# A minibinder on the helical face of a PncC-family amidohydrolase

The starting design was a 74-residue minibinder modelled against a Pseudomonas amidohydrolase of the PncC family. Its second helix and neighbouring loops lay across helices from both ends of the target chain.

Target sequence: MQNIEQAVHFLEKYNLVLSTAESATAGLLAATVAAVPGCDGVLESGFVVYSKRAMQSTLGVKPETLETFGMNSEEVAREMALGVLMASSADIILAITGAPTADDKRDQEVYDGAMCFACATRLAEHQGVTSETVTFPGDNNERRAAAARHALLRLPYYYERLRQTS

Starting binder sequence: MAVIEELTPEEKELVRTFFAEHFEDPELAALAAEAIVNDPESFPPNAEFVPNPSKPGSPYLRQDEDGVHLVEED

Predicted starting complex, target first:
């Protein structure tokens, strides 16, 4: 996990406390961070919201967003991230939703292997959210692992984008 | 889909100099660049590295089967 240590070092260097919101990765994102020595100072909490009901009740994802875009969308990922940001004292949030396999019966509109990411942060002058959709090769578990690693390695990029948007 | 396992020295320098030129914060630029340089496998095929998404038409980097290269628009 050489590169994952880099994500923790980034959080430490910028004095950022991370919390996570996960659907399809089912806690793997938080577990990936927790496997790094020194994570106690940078990881605050992780939320796993596997169903539409949990997304709404736990993280405040809007029913209209779920109806319009489906649970495996950037729009839902953005609301998941904002929900954790508003509910916690963390400085930066990573959210992942998506369908790691084509036979995911939870939402038939999801494209095979598409994972949706959002990053939200609370900066001195504003808060913001950025999102992206990325398709990964491999089987179900390979895609989940790749998504967790991708989100963490993208933190400096997401943070720069958020600092430049007002 | 093809996965790039390691960048050439020229590609590494391109990534580092591109991010240094286009990020406002040089420390963030270095961290973002090193994530790609040290583990290109963790980025999917056809990954695009756009430093300022609010400025359409800006140059960006693309990672594809030919490696990492600069893409410019008008």
């Amino acid at each position: 996990m050489q590169n994952i240590e880099q994500a923790v070092h980034f959080l430490e260097k910028y004095n950022l406390v991370l919390s996570t919101a996960e659907s399809a990765t089912a806690g793997l994102l938080a577990a990936t961070v927790a496997a790094v020595p020194g994570c106690d100072g940078v990881l605050e909490s992780g939320f796993v919201v596997y169903s539409k009901r949990a997304m709404q009740s736990t993280l405040g994802v809007k029913p209209e967003t779920l109806e319009t875009f489906g649970m495996n969308s950037e729009e839902v990922a953005r609301e998941m991230a904002l929900g954790v940001l508003m509910a916690s004292s963390a400085d930066i949030i990573l959210a992942i939703t998506g369908a790691p396999t084509a036979d995911d019966k939870r939402d038939q509109e999801v494209y095979d292997g598409a994972m949706c990411f959002a990053c939200a942060t609370r900066l001195a002058e504003h808060q913001g959210v950025t999102s992206e959709t990325v398709t990964f090769p491999g089987d179900n578990n390979e895609r989940r692992a790749a998504a967790a690693r991708h989100a963490l390695l993208r933190l400096p990029y997401y943070y720069e984008r958020l600092r430049q948007t007002s | 889909m093809a996965v790039i396992e390691e960048l050439t020295p020229e590609e590494k320098e391109l990534v580092r100099t591109f991010f240094a030129e286009h990020f406002e914060d040089p420390e963030l630029a270095a961290l973002a660049a090193e994530a790609i340089v040290n583990d290109p496998e963790s980025f999917p095929p056809n990954a695009e590295f756009v430093p300022n998404p609010s400025k359409p038409g800006s140059p960006y980097l693309r990672q594809d089967e030919d490696g990492v290269h600069l893409v410019e628009e008008d």

All structures and effects on binding described here came from computational prediction rather than measurement. Each mutant was built from, and compared with, the best design so far, termed the template.

Initially, binder F23, L28 and L31 covered a largely hydrophobic patch that included target F10, Y14, P156 and Y157. At its rim, binder D25 and E27 formed salt bridges with target R163 and K13, respectively. Farther along, binder F43 and P44 reached target L153, R154, V134 and F136.

## The hydrophobic patch

The binder substitution L28V was predicted to diminish binding. Leucine had touched target F10, Y14, P156, Y159, E160 and R163, whereas the valine mutant could not be placed reliably. Valine is shorter and less suited to a helix, and probably filled this site poorly.

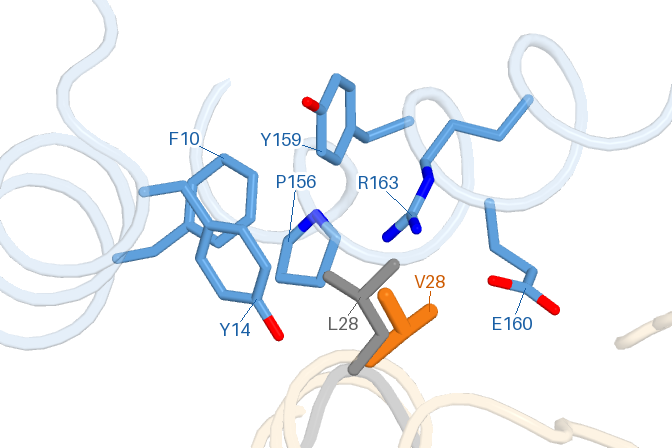
L28V overlaid on the template pose near target F10, Y14, P156 and Y159, with the old side chain gray, the new one orange and target residues blue. Each close-up shows one of several predicted models, with close polar atoms joined by dashes; the text follows the consensus of the predictions, so the two can differ.

Combining F23Y, F43Y and N52D was also disfavored by the calculation. Binder F23 had rested on target Y157 and E160, and F43 on target L153 and R154, while N52 only grazed the target. No dependable pose emerged. Burying new hydroxyl groups may have been costly, but the substitutions were not tested separately.

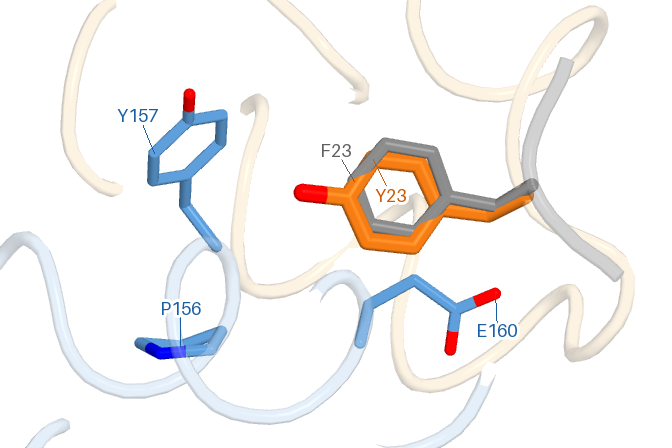
F23Y beside target P156, Y157 and E160.

The L31S and A32T mutant ranked lower, again with an uncertain pose. Binder L31 had packed against target F10 and P156, with A32 at the fringe of the patch. Small polar residues here plausibly removed hydrophobic cover and weakened the helix. The starting design remained the template.

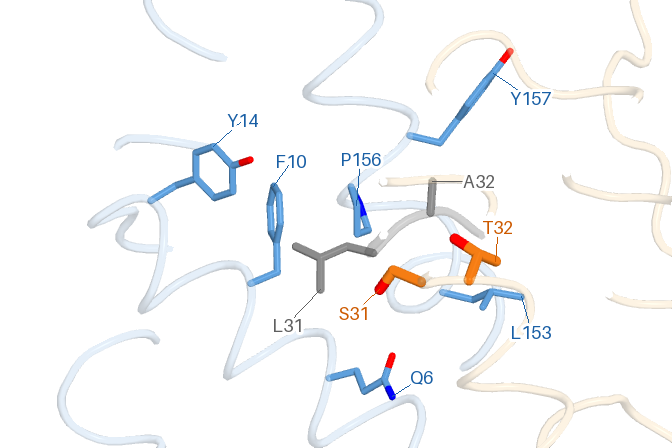
L31S and A32T near target Q6, F10, P156 and Y157.

## The binder's strand and the charged rim

Together, F49W and N52R were expected to enhance affinity, and both were retained. Binder residue 49, previously just within reach of target R154, now also brushed Y157, and residue 52 approached target R161 as well as Q164. Binder S42 and E48 gained backbone hydrogen bonds to target H150 and R154, respectively, although L28 lost its bond to target Y14 and L31 its contact with target F10. The benefit may have come from a resettling of the interface, since both new side chains made little contact.

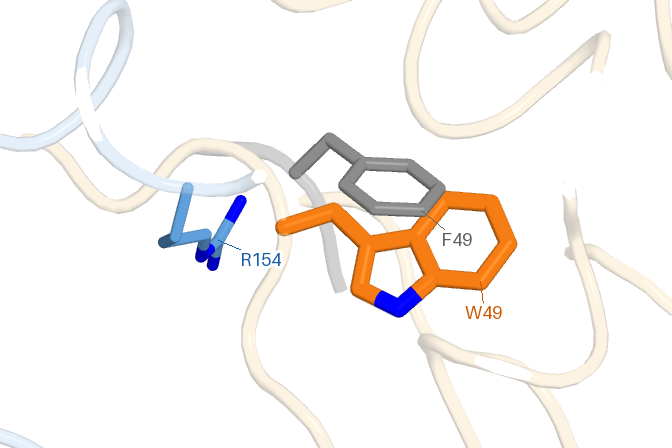
F49W next to target R154.

A mutant carrying E27D, A32V and R52P was predicted to be deleterious and was discarded. Binder D27 preserved the salt bridge to target K13, V32 added packing on target P156, and P52 settled against target E160, R161 and Q164. However, binder D25 exchanged its salt bridge with target R163 for a hydrogen bond to Y14, and S42 lost its bond to target H150. Such losses may have outweighed the extra packing.

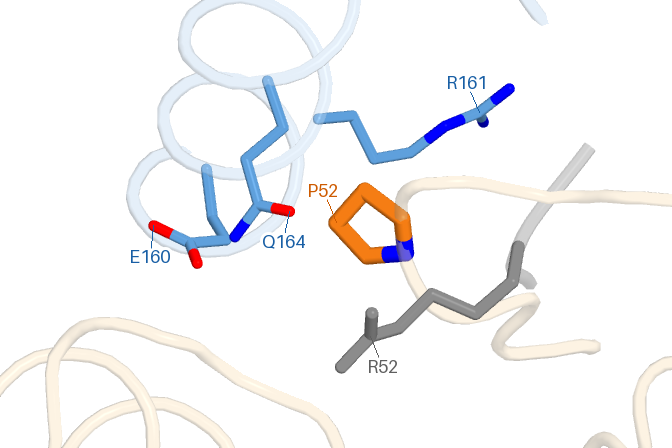
R52P near target E160, R161 and Q164, with the earlier binder overlaid on the new pose.

E24K, E27D and L31M were jointly predicted to boost binding and entered the template. Binder L31 had by then touched only target P156, but the longer, flexible methionine also reached F10, K13 and Y14, which suggested a better fit to the patch. Binder K24 and D27 kept their predecessors' contacts, and D25 gained a hydrogen bond to target Y14 while holding its salt bridge.

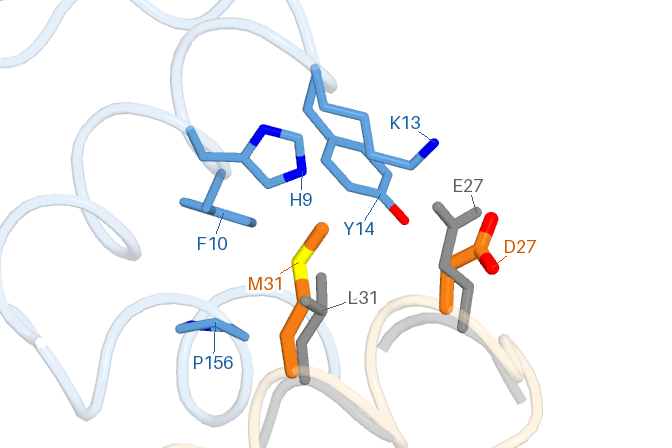
L31M and E27D beside target F10, K13, Y14 and P156.

Introducing D25E, L28F and D39A was expected to reduce affinity sharply, and no reliable pose was found. Binder D25 had linked target Y14 and R163, L28 had filled the patch, and D39 had touched target N3 and L153. A longer acid might have missed its partners, or the phenyl ring might have crowded the leucine site.

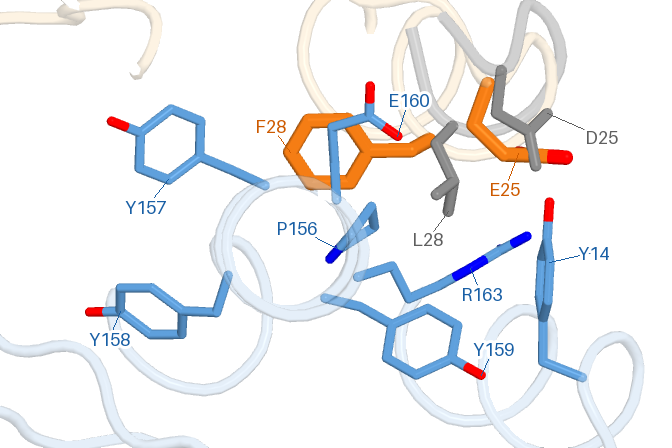
L28F and D25E overlaid on the template pose near target Y14, P156, E160 and R163.

The combination of F23L, D25N and N38V ranked far lower, with its placement unresolved. It removed the binder's aromatic ring beside target Y157 and the charge that paired with target R163, and altered a residue with a backbone hydrogen bond to target N3. Any of these could have contributed.

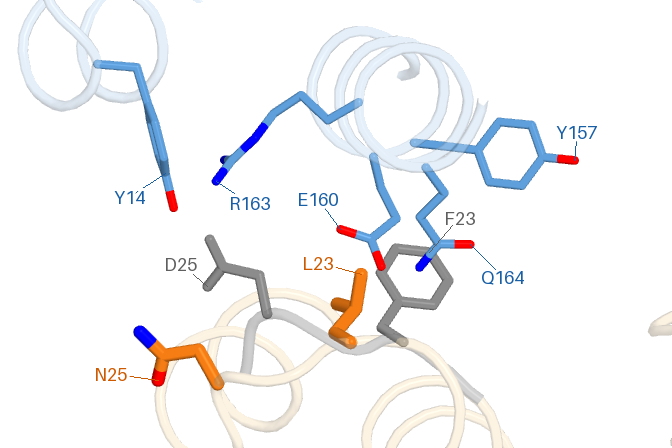
F23L and D25N overlaid on the template pose near target Y14, Y157, E160 and R163.

## The second helix and its flanking loops

F23M with A35L and R52K was strongly disfavored, and the template stood. Binder F23 again lost its ring, leucine replaced the alanine facing target L153, and lysine kept a positive charge where R52 had lain close to target R161. Without a credible pose, the cause remained unclear.

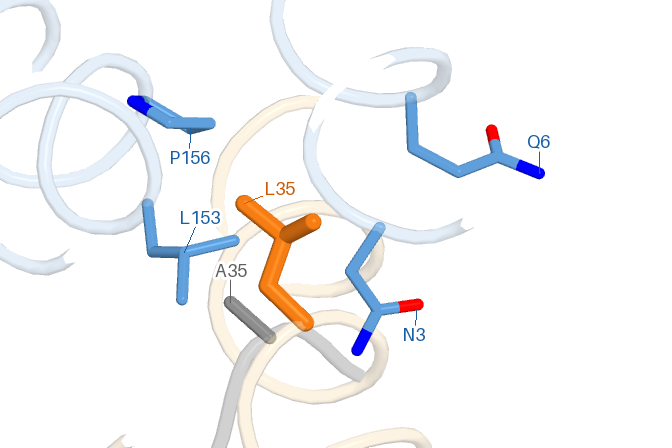
A35L near target N3, Q6, L153 and P156.

The calculation favored V3Y, A35I and V50D, which were carried forward together. Where binder A35 had met only target L153, isoleucine also packed against Q6 and P156, apparently filling spare room. Binder Y3 turned a glancing contact with target P137 into packing, and D50 made a backbone hydrogen bond to target Y157. Binder W49 also closed onto that tyrosine, although some contacts were lost, including that of M31 with target Y14.

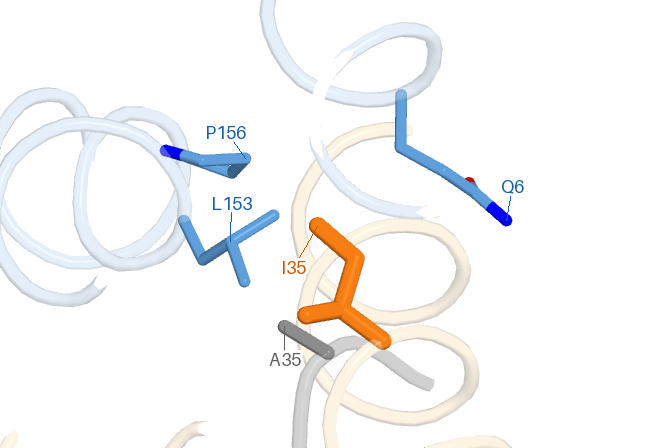
A35I beside target Q6, L153 and P156.

Pairing K24N with L28F was predicted to diminish binding greatly and gave no trustworthy pose. Binder K24 had bonded to target E160 through its backbone, which asparagine could in principle also do. Excess bulk at binder position 28 was therefore the likelier explanation, consistent with the earlier L28F mutant.

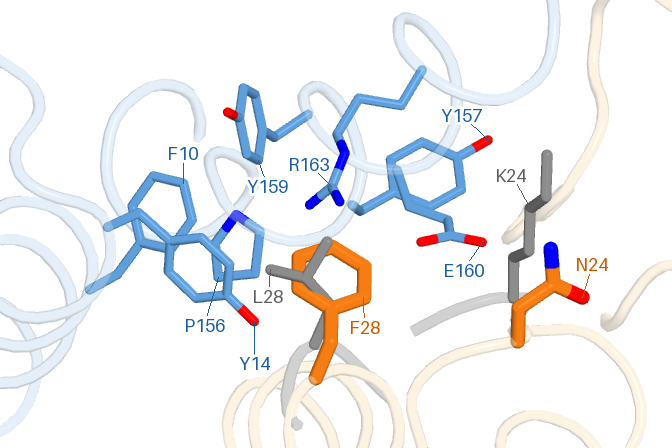
L28F and K24N overlaid on the template pose near target F10, Y14, P156 and E160.

D25R and A32L were predicted to be highly deleterious, leaving the pose undetermined and the template unchanged. Arginine put a positive charge where binder D25 had engaged target R163 and Y14, so repulsion was plausible. Leucine may also have been too large at binder position 32, where alanine just reached target P156.

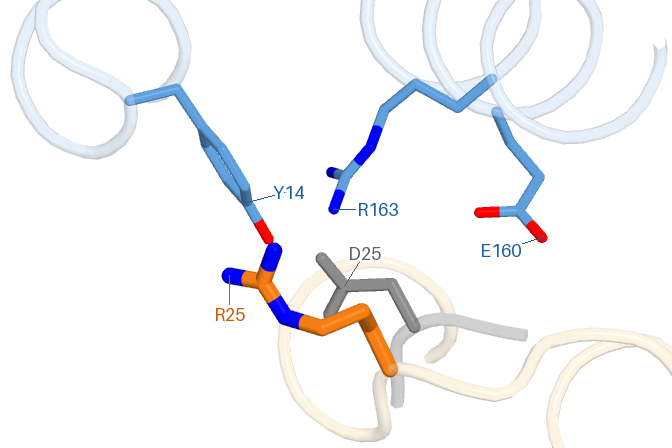
D25R overlaid on the template pose near target Y14, E160 and R163.

## The periphery and the contacts around Y157 of the target

Q63I alone ranked higher and was adopted. Neither residue made a persistent target contact from this position in the binder's second strand. Elsewhere, binder M31 regained target Y14, and D50 added a backbone hydrogen bond to target R161. Isoleucine suits β-strands and may have steadied the fold, but no direct contact explained the gain.

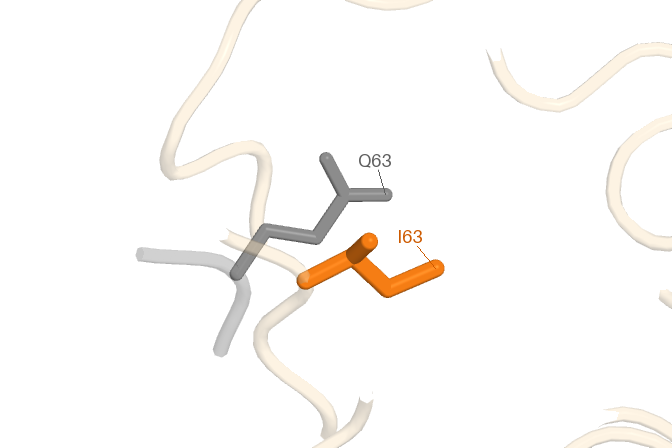
Q63I, with no target residue close enough to be drawn.

The F23M, A32G and P51A mutant was expected to reduce affinity substantially and was set aside. Binder M23 kept target E160 but lost Y157, A51 withdrew from target Y157 and R161, and the bond from D50 to target R161 disappeared. Loss of aromatic packing was a likely factor, perhaps compounded by flexibility from adding a glycine and removing a proline.

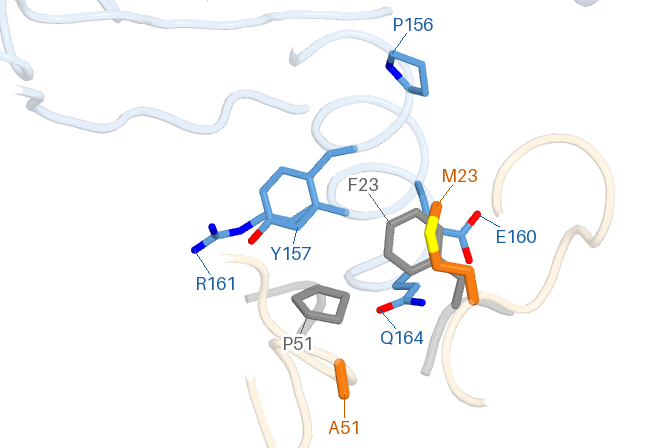
F23M and P51A near target Y157, E160, R161 and Q164.

H22N and E73K were predicted to be beneficial and joined the template. Binder H22 had most recently only skimmed target E160 and Q164, whereas N22 formed a backbone hydrogen bond to Q164. Binder residue 73 had no lasting contact in either form. The bond may have helped, but it had appeared earlier with histidine and so did not require asparagine.

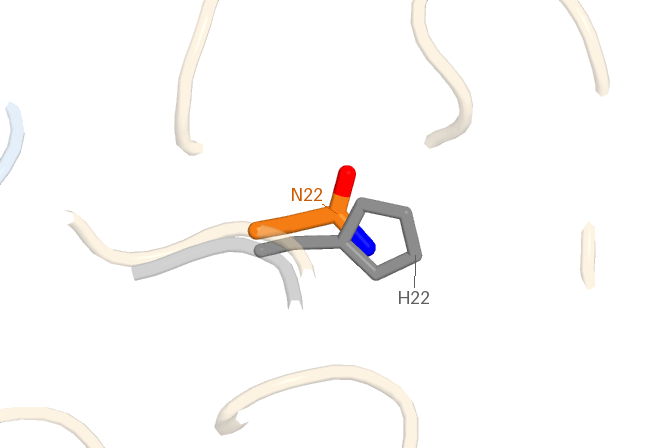
H22N, shown without any target residue in drawing range.

Y3E, I35A and W49F together ranked much lower. Binder E3 left target P137, while A35 lost target P156 and only grazed Q6 and L153. Binder F49 still packed on target R154 and Y157, so the lost packing at positions 3 and 35 seemed the more probable cause.

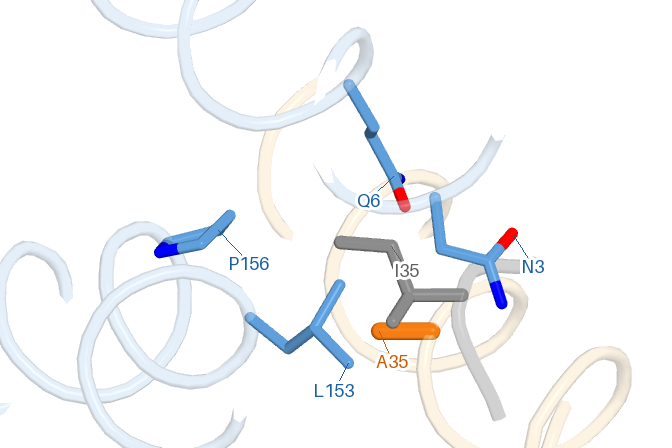
I35A near target Q6, L153 and P156.

For D25S with W49L, the calculation predicted a large loss of binding. Binder S25 lacked aspartate's salt bridge to target R163 and its hydrogen bonds to Y14 and E160. Binder L49 retained contact with target R154 and Y157, though F43 slipped off target L153. The missing polar network offered the simplest explanation.

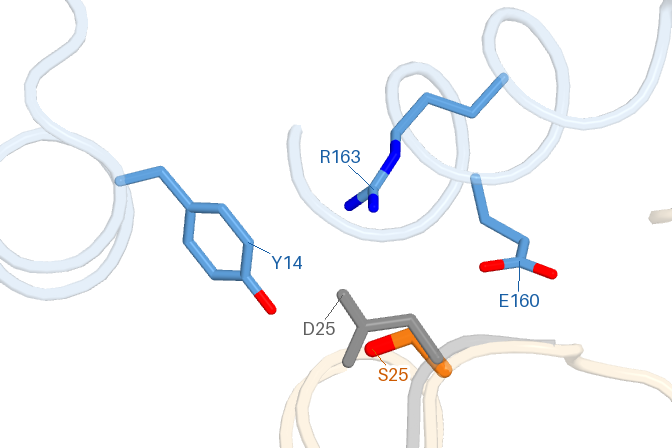
D25S beside target Y14, E160 and R163.

D39L combined with E48T was disfavored. Binder residue 39 traded target M1 for L153 while keeping N3, and T48 preserved the backbone bond to target R154, but binder D50 lost its bond to target R161. Removing acids from near this arginine-rich face may have mattered, although the contacts gave no firm answer.

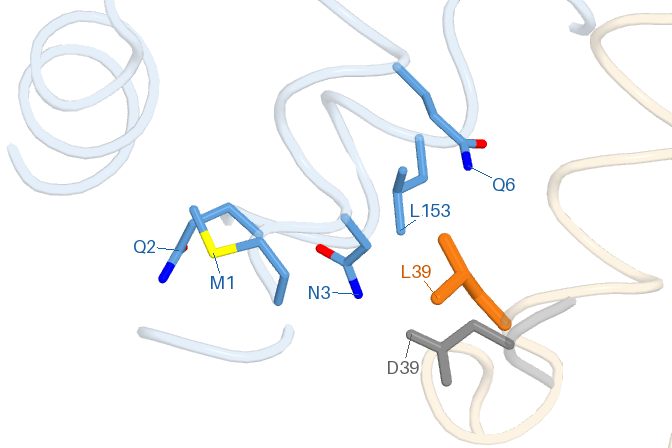
D39L near target M1, N3, Q6 and L153.

L28Y and D50W were expected to reduce affinity severely, and the complex could not be modelled with confidence. Both added bulk, one within the hydrophobic patch and the other where the binder backbone bonded to target Y157 and R161. Steric crowding was plausible at either site.

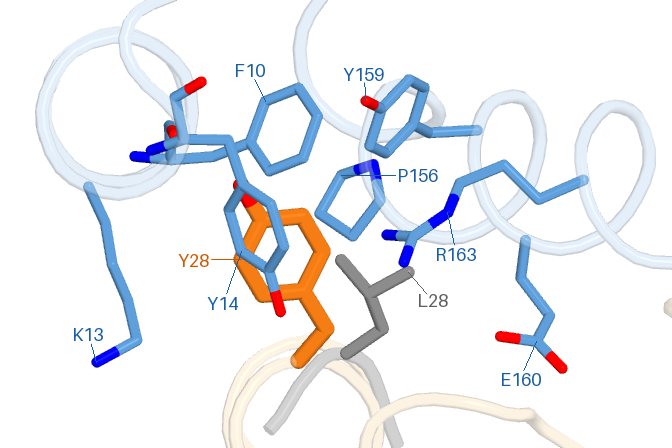
L28Y overlaid on the template pose near target F10, Y14, P156 and Y159.

## The interface as a whole

The best design carried V3Y, H22N, E24K, E27D, L31M, A35I, F49W, V50D, N52R, Q63I and E73K. It ranked far higher than the starting design, with a confidently predicted interface.

Final binder sequence: MAYIEELTPEEKELVRTFFAENFKDPDLAAMAAEIIVNDPESFPPNAEWDPRPSKPGSPYLRIDEDGVHLVEKD

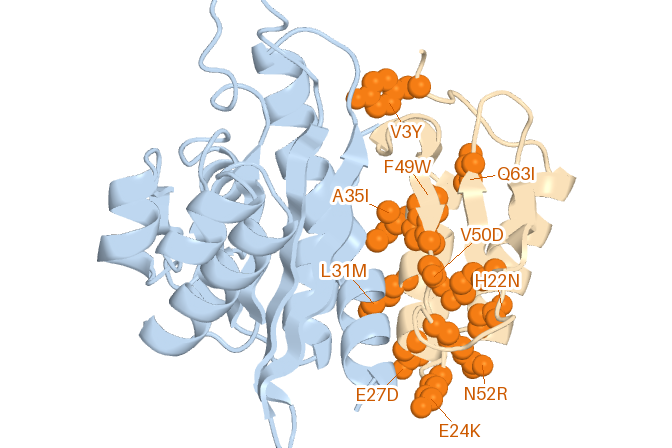
The final complex, with the target pale blue, the binder pale orange and side chains that differ from the start shown as orange spheres.

The predictions favored closely fitted hydrophobic cover of target F10, Y14, L153, P156 and Y157, supplied by binder F23, L28, M31 and I35. Aromatic residues at binder positions 3, 43 and 49 extended that cover to target P137 and R154. At the rim, the preferred designs had aspartate at position 25 for target R163 and Y14, an acid at 27 for target K13, and backbone hydrogen bonds to target R154, Y157, E160, R161 and Q164.

The calculation argued against both smaller and aromatic replacements for binder L28, and against small side chains at positions 31 and 35. Every mutant that replaced binder F23, D25 or A32 also ranked lower. Apart from L28V and Q63I, all substitutions were made in combination, so most of these preferences remained inferences.